Side-chain replacements in a minibinder against a DUF1993 protein

This site on a DUF1993 domain-containing protein from Pseudomonadota mixes aromatic and aliphatic side chains with acidic and basic ones. A binder, here a 63-residue minibinder, must fit that patchwork well enough to repay the cost of displacing water from it.

Target sequence: MQSPVSSYTHSLRSLAAILKTAVTHCDDRGIDPDVLLNARLFPDMLNLIRNVLIACDTAKGLAARLSETENPVFEDTETTFDELQERISKTIAFMESVPEAGFEGAEEREVVLKFGPEEARFIGSAYLSNFAAPNFYFHMTTAYNILRHNGVVIGKRDFLGAA

Starting binder sequence: LKTADEIISIIRQGAADGASDDVIYAILGQIMRKNIDSLTKEEIEAIAKAAEENGFDFRAVFQ

Backbone model:
């Protein structure tokens, strides 16, 4: 399998830039950053922090699992924009540390997710195409939409990022 | 199929293991999609309460 790392680190850098624009927006308008950090599109949806963390964990997880690299544990303790930037940075650093050769044969490799006594099993191509990619972009898009909905001046070019 | 008590037990065991968020929502999402039609409203509420007590936002499981 061709390494997916550069595609997902590109998207994470776009997310970092979007979050930076959100900080500038708060500063310029005197908005308490905690208001945006805890904002959600609807009462039963996750807030901004949680969407960013899940996007990061999904990118980290696909890099580790498809390359057979140990997946580092990052505790979910972030409460500030600066801490979200730190989470994105260390996620990118880990993903870029993964050897490109580790992805050889990954499309046919079994990926096993474990939670307590439960397991979910995938073939690597199905894991990436049907779980990891959709999950990453679901949460990245939701983070984008929370900020856009709250008046942060961002658009599709910011989501796609610089070429 | 799983009962509500079995799902709650899975939540508690998984929380103790420290699984990452992507794993939690993948596996609990599959379990809930498979079992939702056999669970009562009260049972779903009990599962949601157990998830929140163990630090999971149960809303992410249903999205």
């Amino acid at each position: 399998m061709q390494s997916p790392v550069s595609s997902y680190t590109h998207s994470l850098r776009s997310l970092a830039a979007i979050l930076k624009t959100a900080v500038t927006h708060c500063d310029d308008r005197g908005i308490d950053p905690d208001v945006l950090l805890n904002a959600r599109l609807f009462p039963d949806m996750l807030n901004l922090i949680r969407n960013v963390l899940i996007a990061c964990d999904t990118a980290k997880g696909l890099a580790a699992r498809l390359s057979e690299t140990e997946n580092p544990v990052f505790e979910d303790t972030e409460t500030t924009f600066d801490e979200l930037q730190e989470r994105i940075s260390k996620t990118i650093a880990f993903m870029e540390s993964v050897p490109e050769a580790g992805f050889e044969g990954a499309e046919e490799r079994e990926v096993v997710l474990k939670f307590g006594p439960e397991e979910a099993r995938f073939i690597g191509s199905a894991y990436l195409s049907n779980f990891a990619a959709p999950n990453f972009y679901f949460h990245m898009t939701t983070a984008y939409n929370i900020l856009r909905h709250n008046g942060v001046v961002i658009g599709k070019r910011d989501f796609l990022g610089a070429a | 199929l799983k009962t509500a008590d079995e799902i709650i037990s899975i939540i508690r065991q998984g929380a103790a293991d420290g699984a990452s968020d992507d794993v939690i929502y993948a596996i609990l999402g599959q379990i809930m999609r498979k079992n939702i039609d056999s669970l009562t409203k009260e049972e779903i509420e009990a599962i949601a309460k157990a998830a929140e007590e163990n630090g999971f936002d149960f809303r992410a499981v249903f999205q």

All structures and outcomes here are computed predictions, plausible but untested by experiment. Every replacement is in the binder, and each variant is compared with the parent, the best design up to that point.

Problem: Is G14A predicted to improve or worsen binding to the target?

Solution: Worsen it. Gly14, in the binder's first helix, just grazes target Phe115 and Gly116. With alanine, the binder cannot be placed reliably, perhaps because even a methyl group crowds this close approach. The starting design remains the parent.

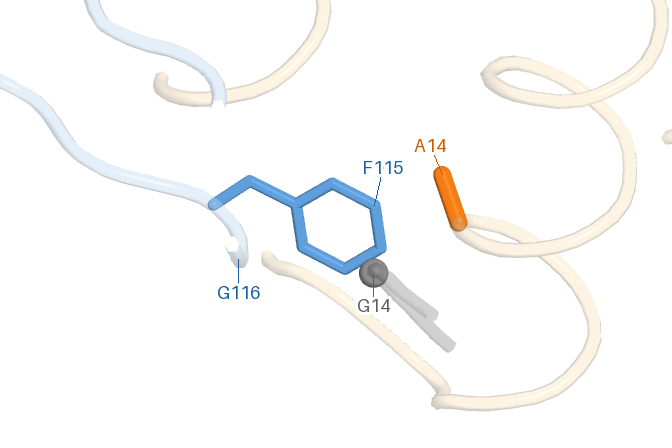
G14A beside target Phe115 and Gly116, with the old side chain gray, the new one orange and target residues blue. Each close-up shows one of several predicted models, with close polar atoms joined by dashes; the text goes by what most predictions agree on, which may be fewer bonds.

Problem: Is the I10K variant expected to hold the target more tightly?

Solution: Seemingly not; its predicted grip loosens. Ile10, also in helix 1, rests against target Phe115, Pro117 and Glu118. Lysine could in principle pair with the glutamate, but no dependable arrangement emerges. Its charge probably suits the two nonpolar rings poorly. Ile10 stays.

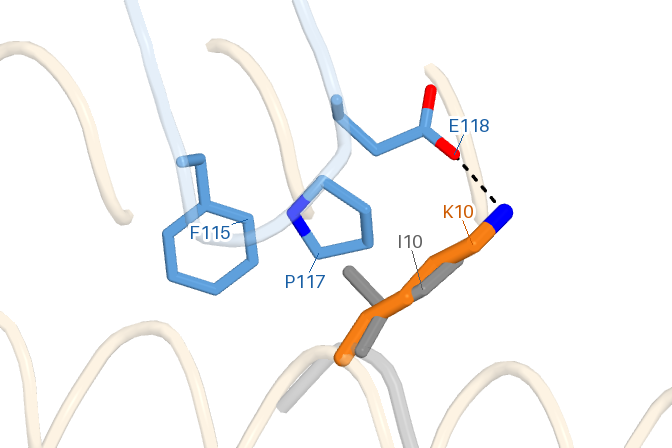
I10K with target Phe115, Pro117 and Glu118.

Problem: Does I10V leave modelled binding better or worse than the parent's?

Solution: Neither; it looks about equal. Valine meets target Phe115, Pro117 and Glu118 as isoleucine does, suggesting that a slightly smaller branched hydrocarbon suffices. The parent is unchanged.

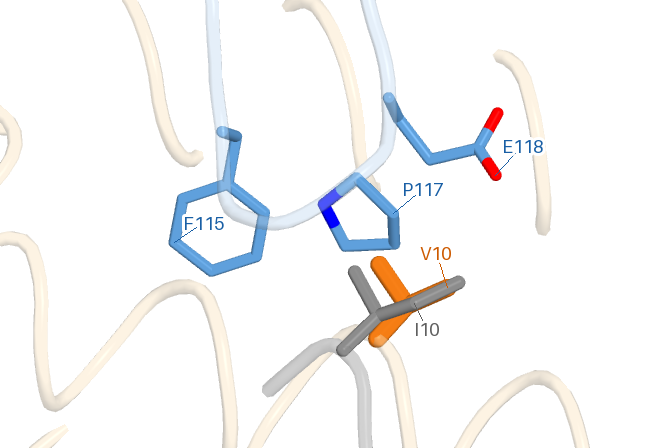
I10V with target Phe115, Pro117 and Glu118.

Problem: Consider D22N. Does it raise, lower or preserve predicted binding?

Solution: Lowers it. Asp22, early in the binder's second helix, lies against target Asp57 and Thr58 and forms a salt bridge with target Arg65. Asparagine is similar in shape but neutral, and the variant has no trustworthy placement. Loss of the charge pair is the likely cause, and Asp22 stays.

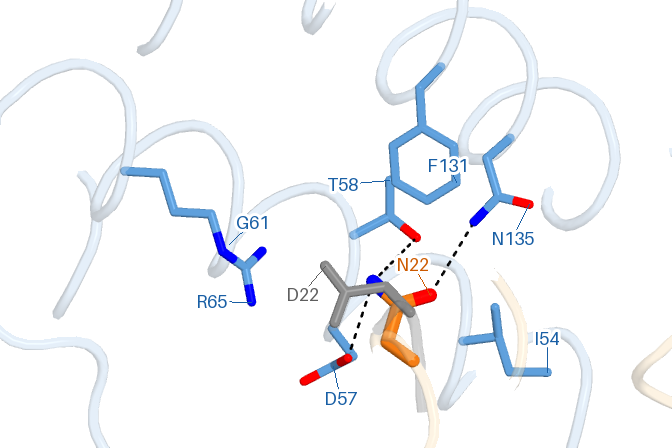
D22N among target residues including Asp57, Thr58 and Arg65.

Problem: Say the binder carries D22L. Gain, loss or no real change in computed binding?

Solution: Loss. Leucine branches where aspartate does, but offers target Arg65 neither a charge nor a hydrogen bond. Its contacts are uncertain, though added hydrocarbon apparently cannot make up for the salt bridge. The parent stands.

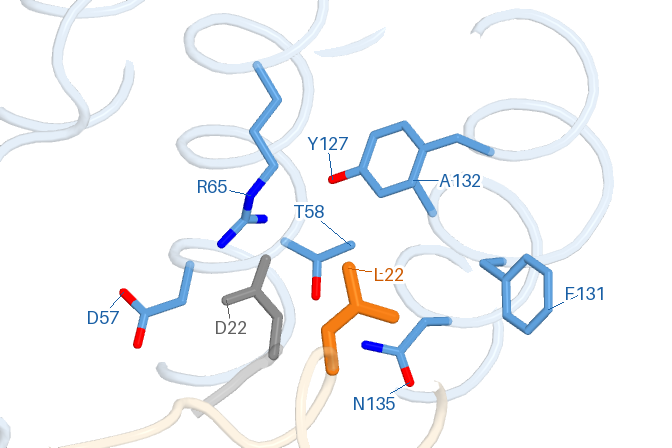
D22L near target Asp57, Thr58, Arg65 and Phe131.

Problem: Does D22V improve or worsen predicted binding?

Solution: Worsens it, so Asp22 is again retained. The bound arrangement is unresolved here too. Valine is a poor helix former, but the simplest inference covering asparagine, leucine and valine is that all lack the negative charge that complements target Arg65.

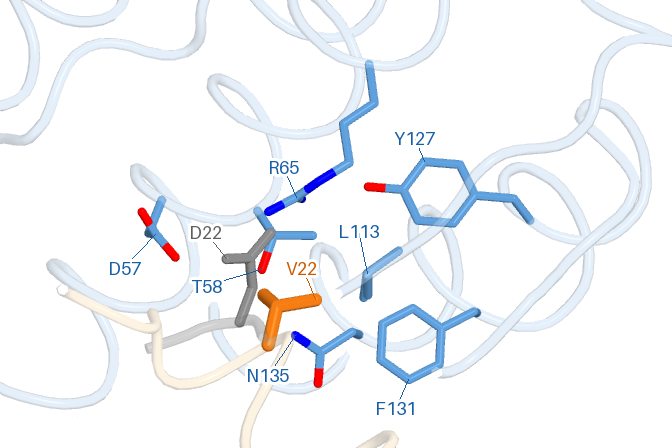
D22V near target Asp57, Thr58, Arg65 and Phe131.

Problem: Does the F56I variant hold the target more tightly in the model?

Solution: Seemingly yes, by a wide margin, and it becomes the parent. Phe56, in a binder loop, leans on target Phe115, whereas isoleucine hardly reaches it. Elsewhere, binder Gln63 gains contact with target Phe138. A smaller residue may let its neighbours settle more comfortably, but the contacts alone do not explain so large an effect.

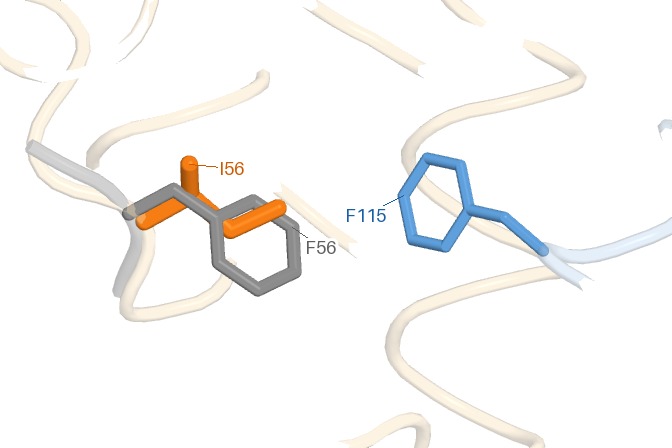
F56I beside target Phe115.

Problem: Does I10V/V23Y leave predicted binding better or worse than the parent's?

Solution: Far worse, and neither replacement is kept. In the parent, Ile10 meets target Phe115, Pro117 and Glu118, while Val23 in helix 2 touches target Leu113. The variant cannot be positioned with confidence. Since I10V alone looks neutral in the starting design, suspicion falls on the bulky tyrosine, although it is not tested separately.

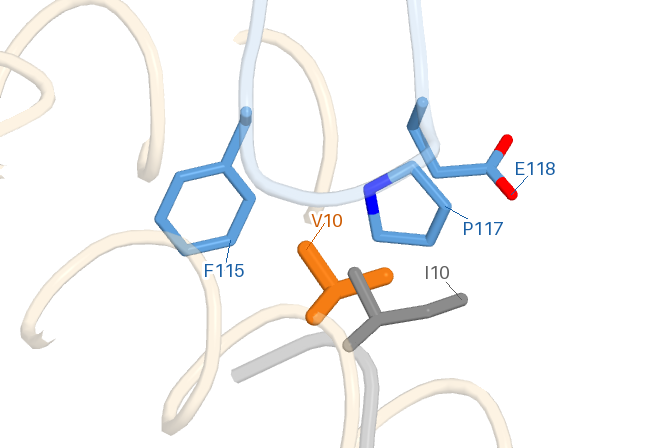
I10V with target Phe115, Pro117 and Glu118, the variant overlaid on the parent's pose.

Problem: Consider A60I. Is it expected to raise, lower or preserve binding?

Solution: Raise it greatly, so A60I joins F56I in the parent. Both side chains, in helix 4, contact target Leu46, but isoleucine presumably covers it more fully. Helix 2 also adjusts: binder Asp22 and Tyr25 gain target Phe131 while giving up target Thr58 and Ile54, respectively.

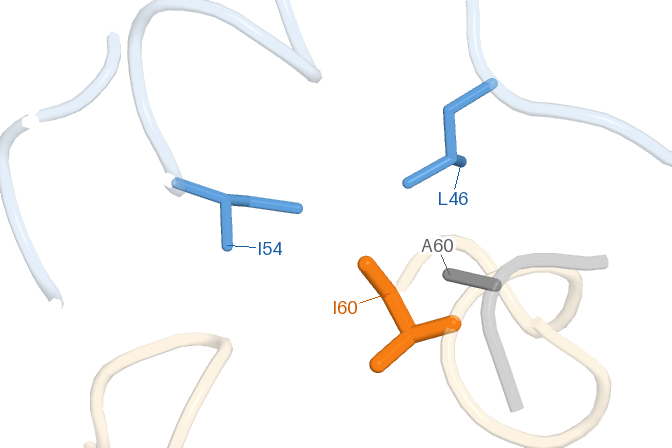
A60I with target Leu46 and Ile54.

Problem: Say G14N is introduced. Gain, loss or no real change in predicted binding?

Solution: A large loss, and glycine stays. Asparagine presses against target Phe115 and Gly116, which glycine only skims, but binder Ile10 and Gln13 lose target Pro117, and binder Ile56 loses target Phe115. Together with G14A, this suggests that a side chain here wedges helix 1 away from the target.

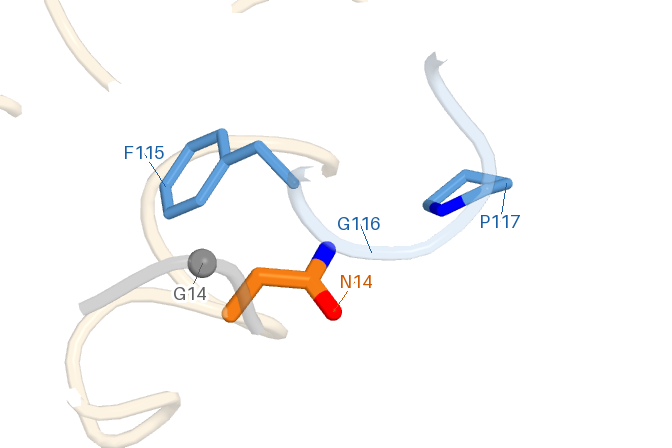
G14N with target Phe115, Gly116 and Pro117.

Problem: Does I24R/A26F improve or worsen modelled binding?

Solution: Worsens it sharply, leaving the parent as it is. Both positions lie in helix 2. Arg24 still touches target Phe115, but puts a charge where isoleucine offers only hydrocarbon. Phe26 keeps alanine's contact with target Phe131 and adds target Phe122, while binder Asp22 and Tyr25 lose Phe131. Burying arginine may be costly, but this variant cannot separate the two effects.

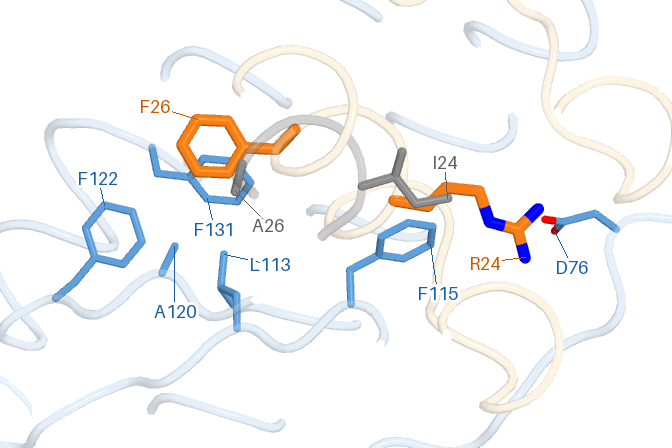
I24R/A26F with target Leu113, Phe115, Phe122 and Phe131.

Problem: Is the V23W/I27M variant predicted to hold on more tightly?

Solution: Seemingly not; its computed grip loosens greatly, and the pair is dropped. In helix 2, Val23 touches target Leu113, and Ile27 spans target Leu113 to Phe115 and Glu118 to Ala120. No reliable complex emerges for the variant. Tryptophan may be too large, or flexible methionine may fit these strands less well than isoleucine.

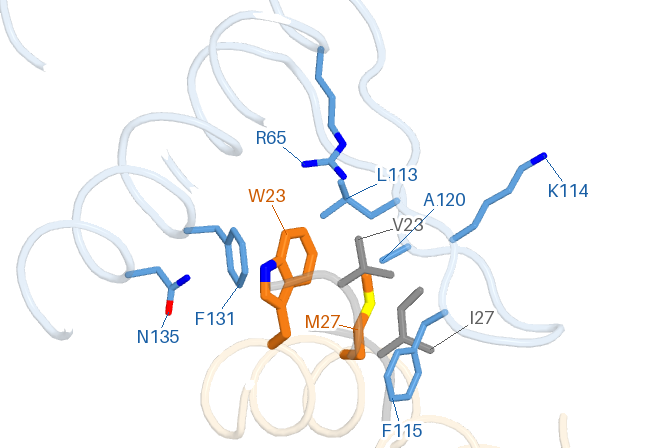
V23W/I27M with target Leu113, Lys114, Phe115 and Ala120.

Problem: Does D21L/A26F leave computed binding better or worse than the parent's?

Solution: Better, and both replacements are carried forward. Asp21 in helix 2 forms a salt bridge with target Arg50 but sits near the like charge of target Asp76. Leucine gives up both, lying against target Leu53, Ile54, Asp57 and Asp76, with a hydrogen bond from its backbone to that Asp57. Phe26 reaches beyond target Phe131 to Leu113, Ala120 and Phe122. Less repulsion and broader nonpolar contact plausibly help, though neither replacement can be credited alone. The result also points to arginine as the likelier liability in I24R/A26F.

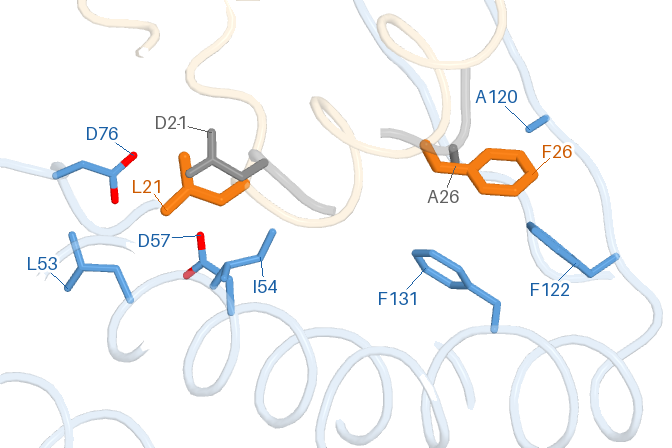
D21L/A26F with target Leu53, Ile54, Asp57, Asp76, Ala120, Phe122 and Phe131.

Problem: Consider S20Y/I27V. Does it raise, lower or preserve predicted binding?

Solution: Lowers it greatly, so neither is kept. Ser20, in the loop before helix 2, touches target Asp57 and hydrogen-bonds to target Arg65. Tyrosine instead meets target Asn71 and Val73, bonding to the Asn71 backbone. Of Ile27's broad footprint on the target strands, valine retains only Phe115. Either change could account for the decline.

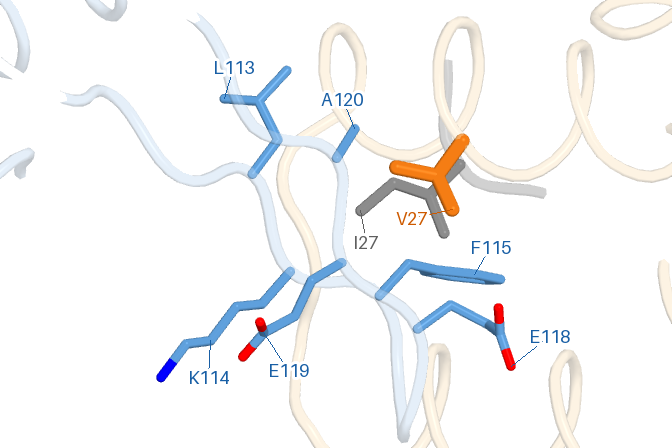
I27V with target Leu113 to Phe115 and Glu118 to Ala120.

Problem: Say the binder takes on Q63T. Gain, loss or no real change in modelled binding?

Solution: Loss, and Gln63 stays. This last binder residue hydrogen-bonds to the backbone of target Asp44 and Leu46 and lies against target Met45, Leu46 and His139. Threonine merely touches Leu46, probably being too short for the rest. A new salt bridge between binder Asp57 and target Arg40 evidently does not compensate.

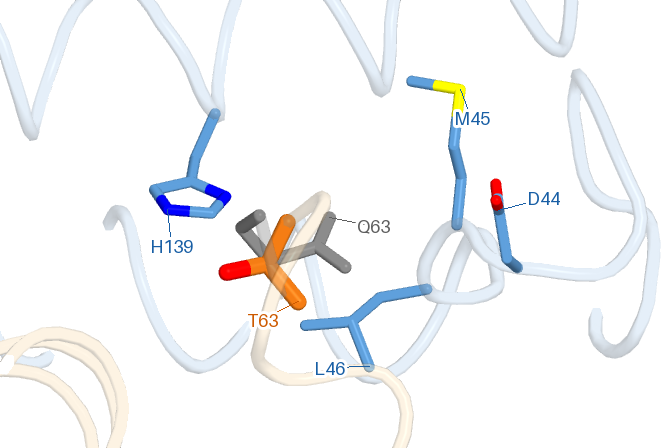
Q63T with target Asp44, Met45, Leu46 and His139.

Problem: Is D57N expected to improve or worsen binding?

Solution: Worsen it greatly, so the parent stands. The binder's Asp57, in a loop, rests on target Leu46, which asparagine scarcely reaches. Binder Arg59 and Ile60 also lose target Asp44 and Ile54, respectively. Aspartate may steady the start of helix 4 or favor the nearby target arginines, but its direct contact does not explain the size of the effect.

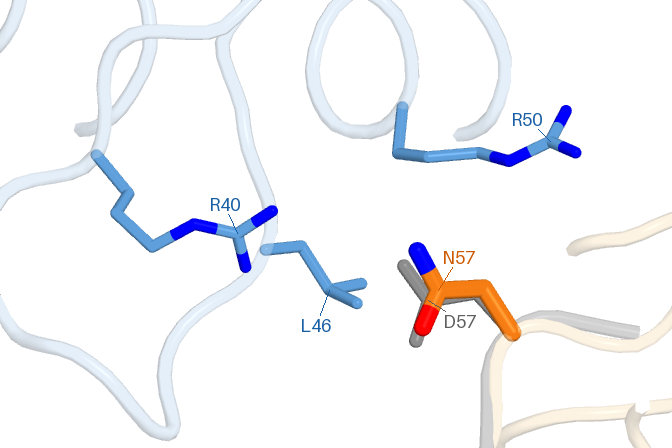
D57N with target Arg40, Leu46 and Arg50.

Problem: Built on the current parent, does the D22N variant hold the target more tightly in the model?

Solution: Seemingly not; its predicted grip is far looser. Asparagine escapes repulsion from target Asp57, hydrogen-bonds to it, and still touches target Thr58 and Phe131. However, the salt bridge to target Arg65 disappears. As with the other replacements here, the missing charge pair appears to outweigh any gain, and Asp22 stays.

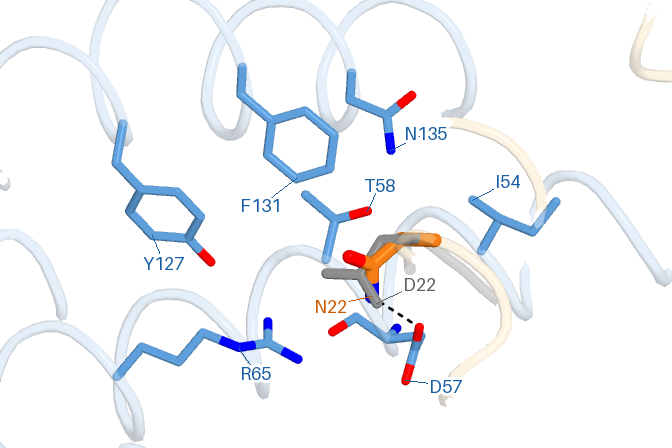
D22N with target Asp57, Thr58, Arg65 and Phe131.

The best design overall carries D21L/A26F/F56I/A60I and is predicted to bind far better than the start, with a confidently modelled interface.

Final binder sequence: LKTADEIISIIRQGAADGASLDVIYFILGQIMRKNIDSLTKEEIEAIAKAAEENGIDFRIVFQ

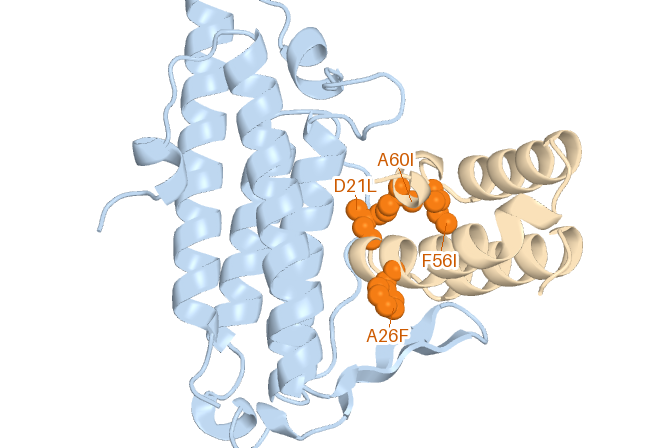
The whole final complex, with the target pale blue, the binder pale orange and side chains that differ from the start as orange spheres.

For this target, the predictions favor a broad nonpolar face with a few well-placed polar groups. Branched hydrocarbons at binder positions 10, 23, 24 and 27 cover the target strands around Phe115, with glycine at 14 allowing a close approach and isoleucine preferred over phenylalanine at 56. Binder Leu21 and Phe26, favored as a pair, cover the target surfaces around Ile54 and Phe131, and binder Ile60 covers target Leu46. Among polar residues, the predictions favor binder Asp22 opposite target Arg65, aspartate at binder position 57, and a glutamine at 63 long enough to reach the target backbone.

They disfavor neutralizing either aspartate, adding a side chain at 14, placing lysine at 10 or shortening residue 63. Less certainly, because these occur only in pairs, they also argue against tyrosine at 20, large aromatics at 23, arginine at 24, and methionine or valine at 27.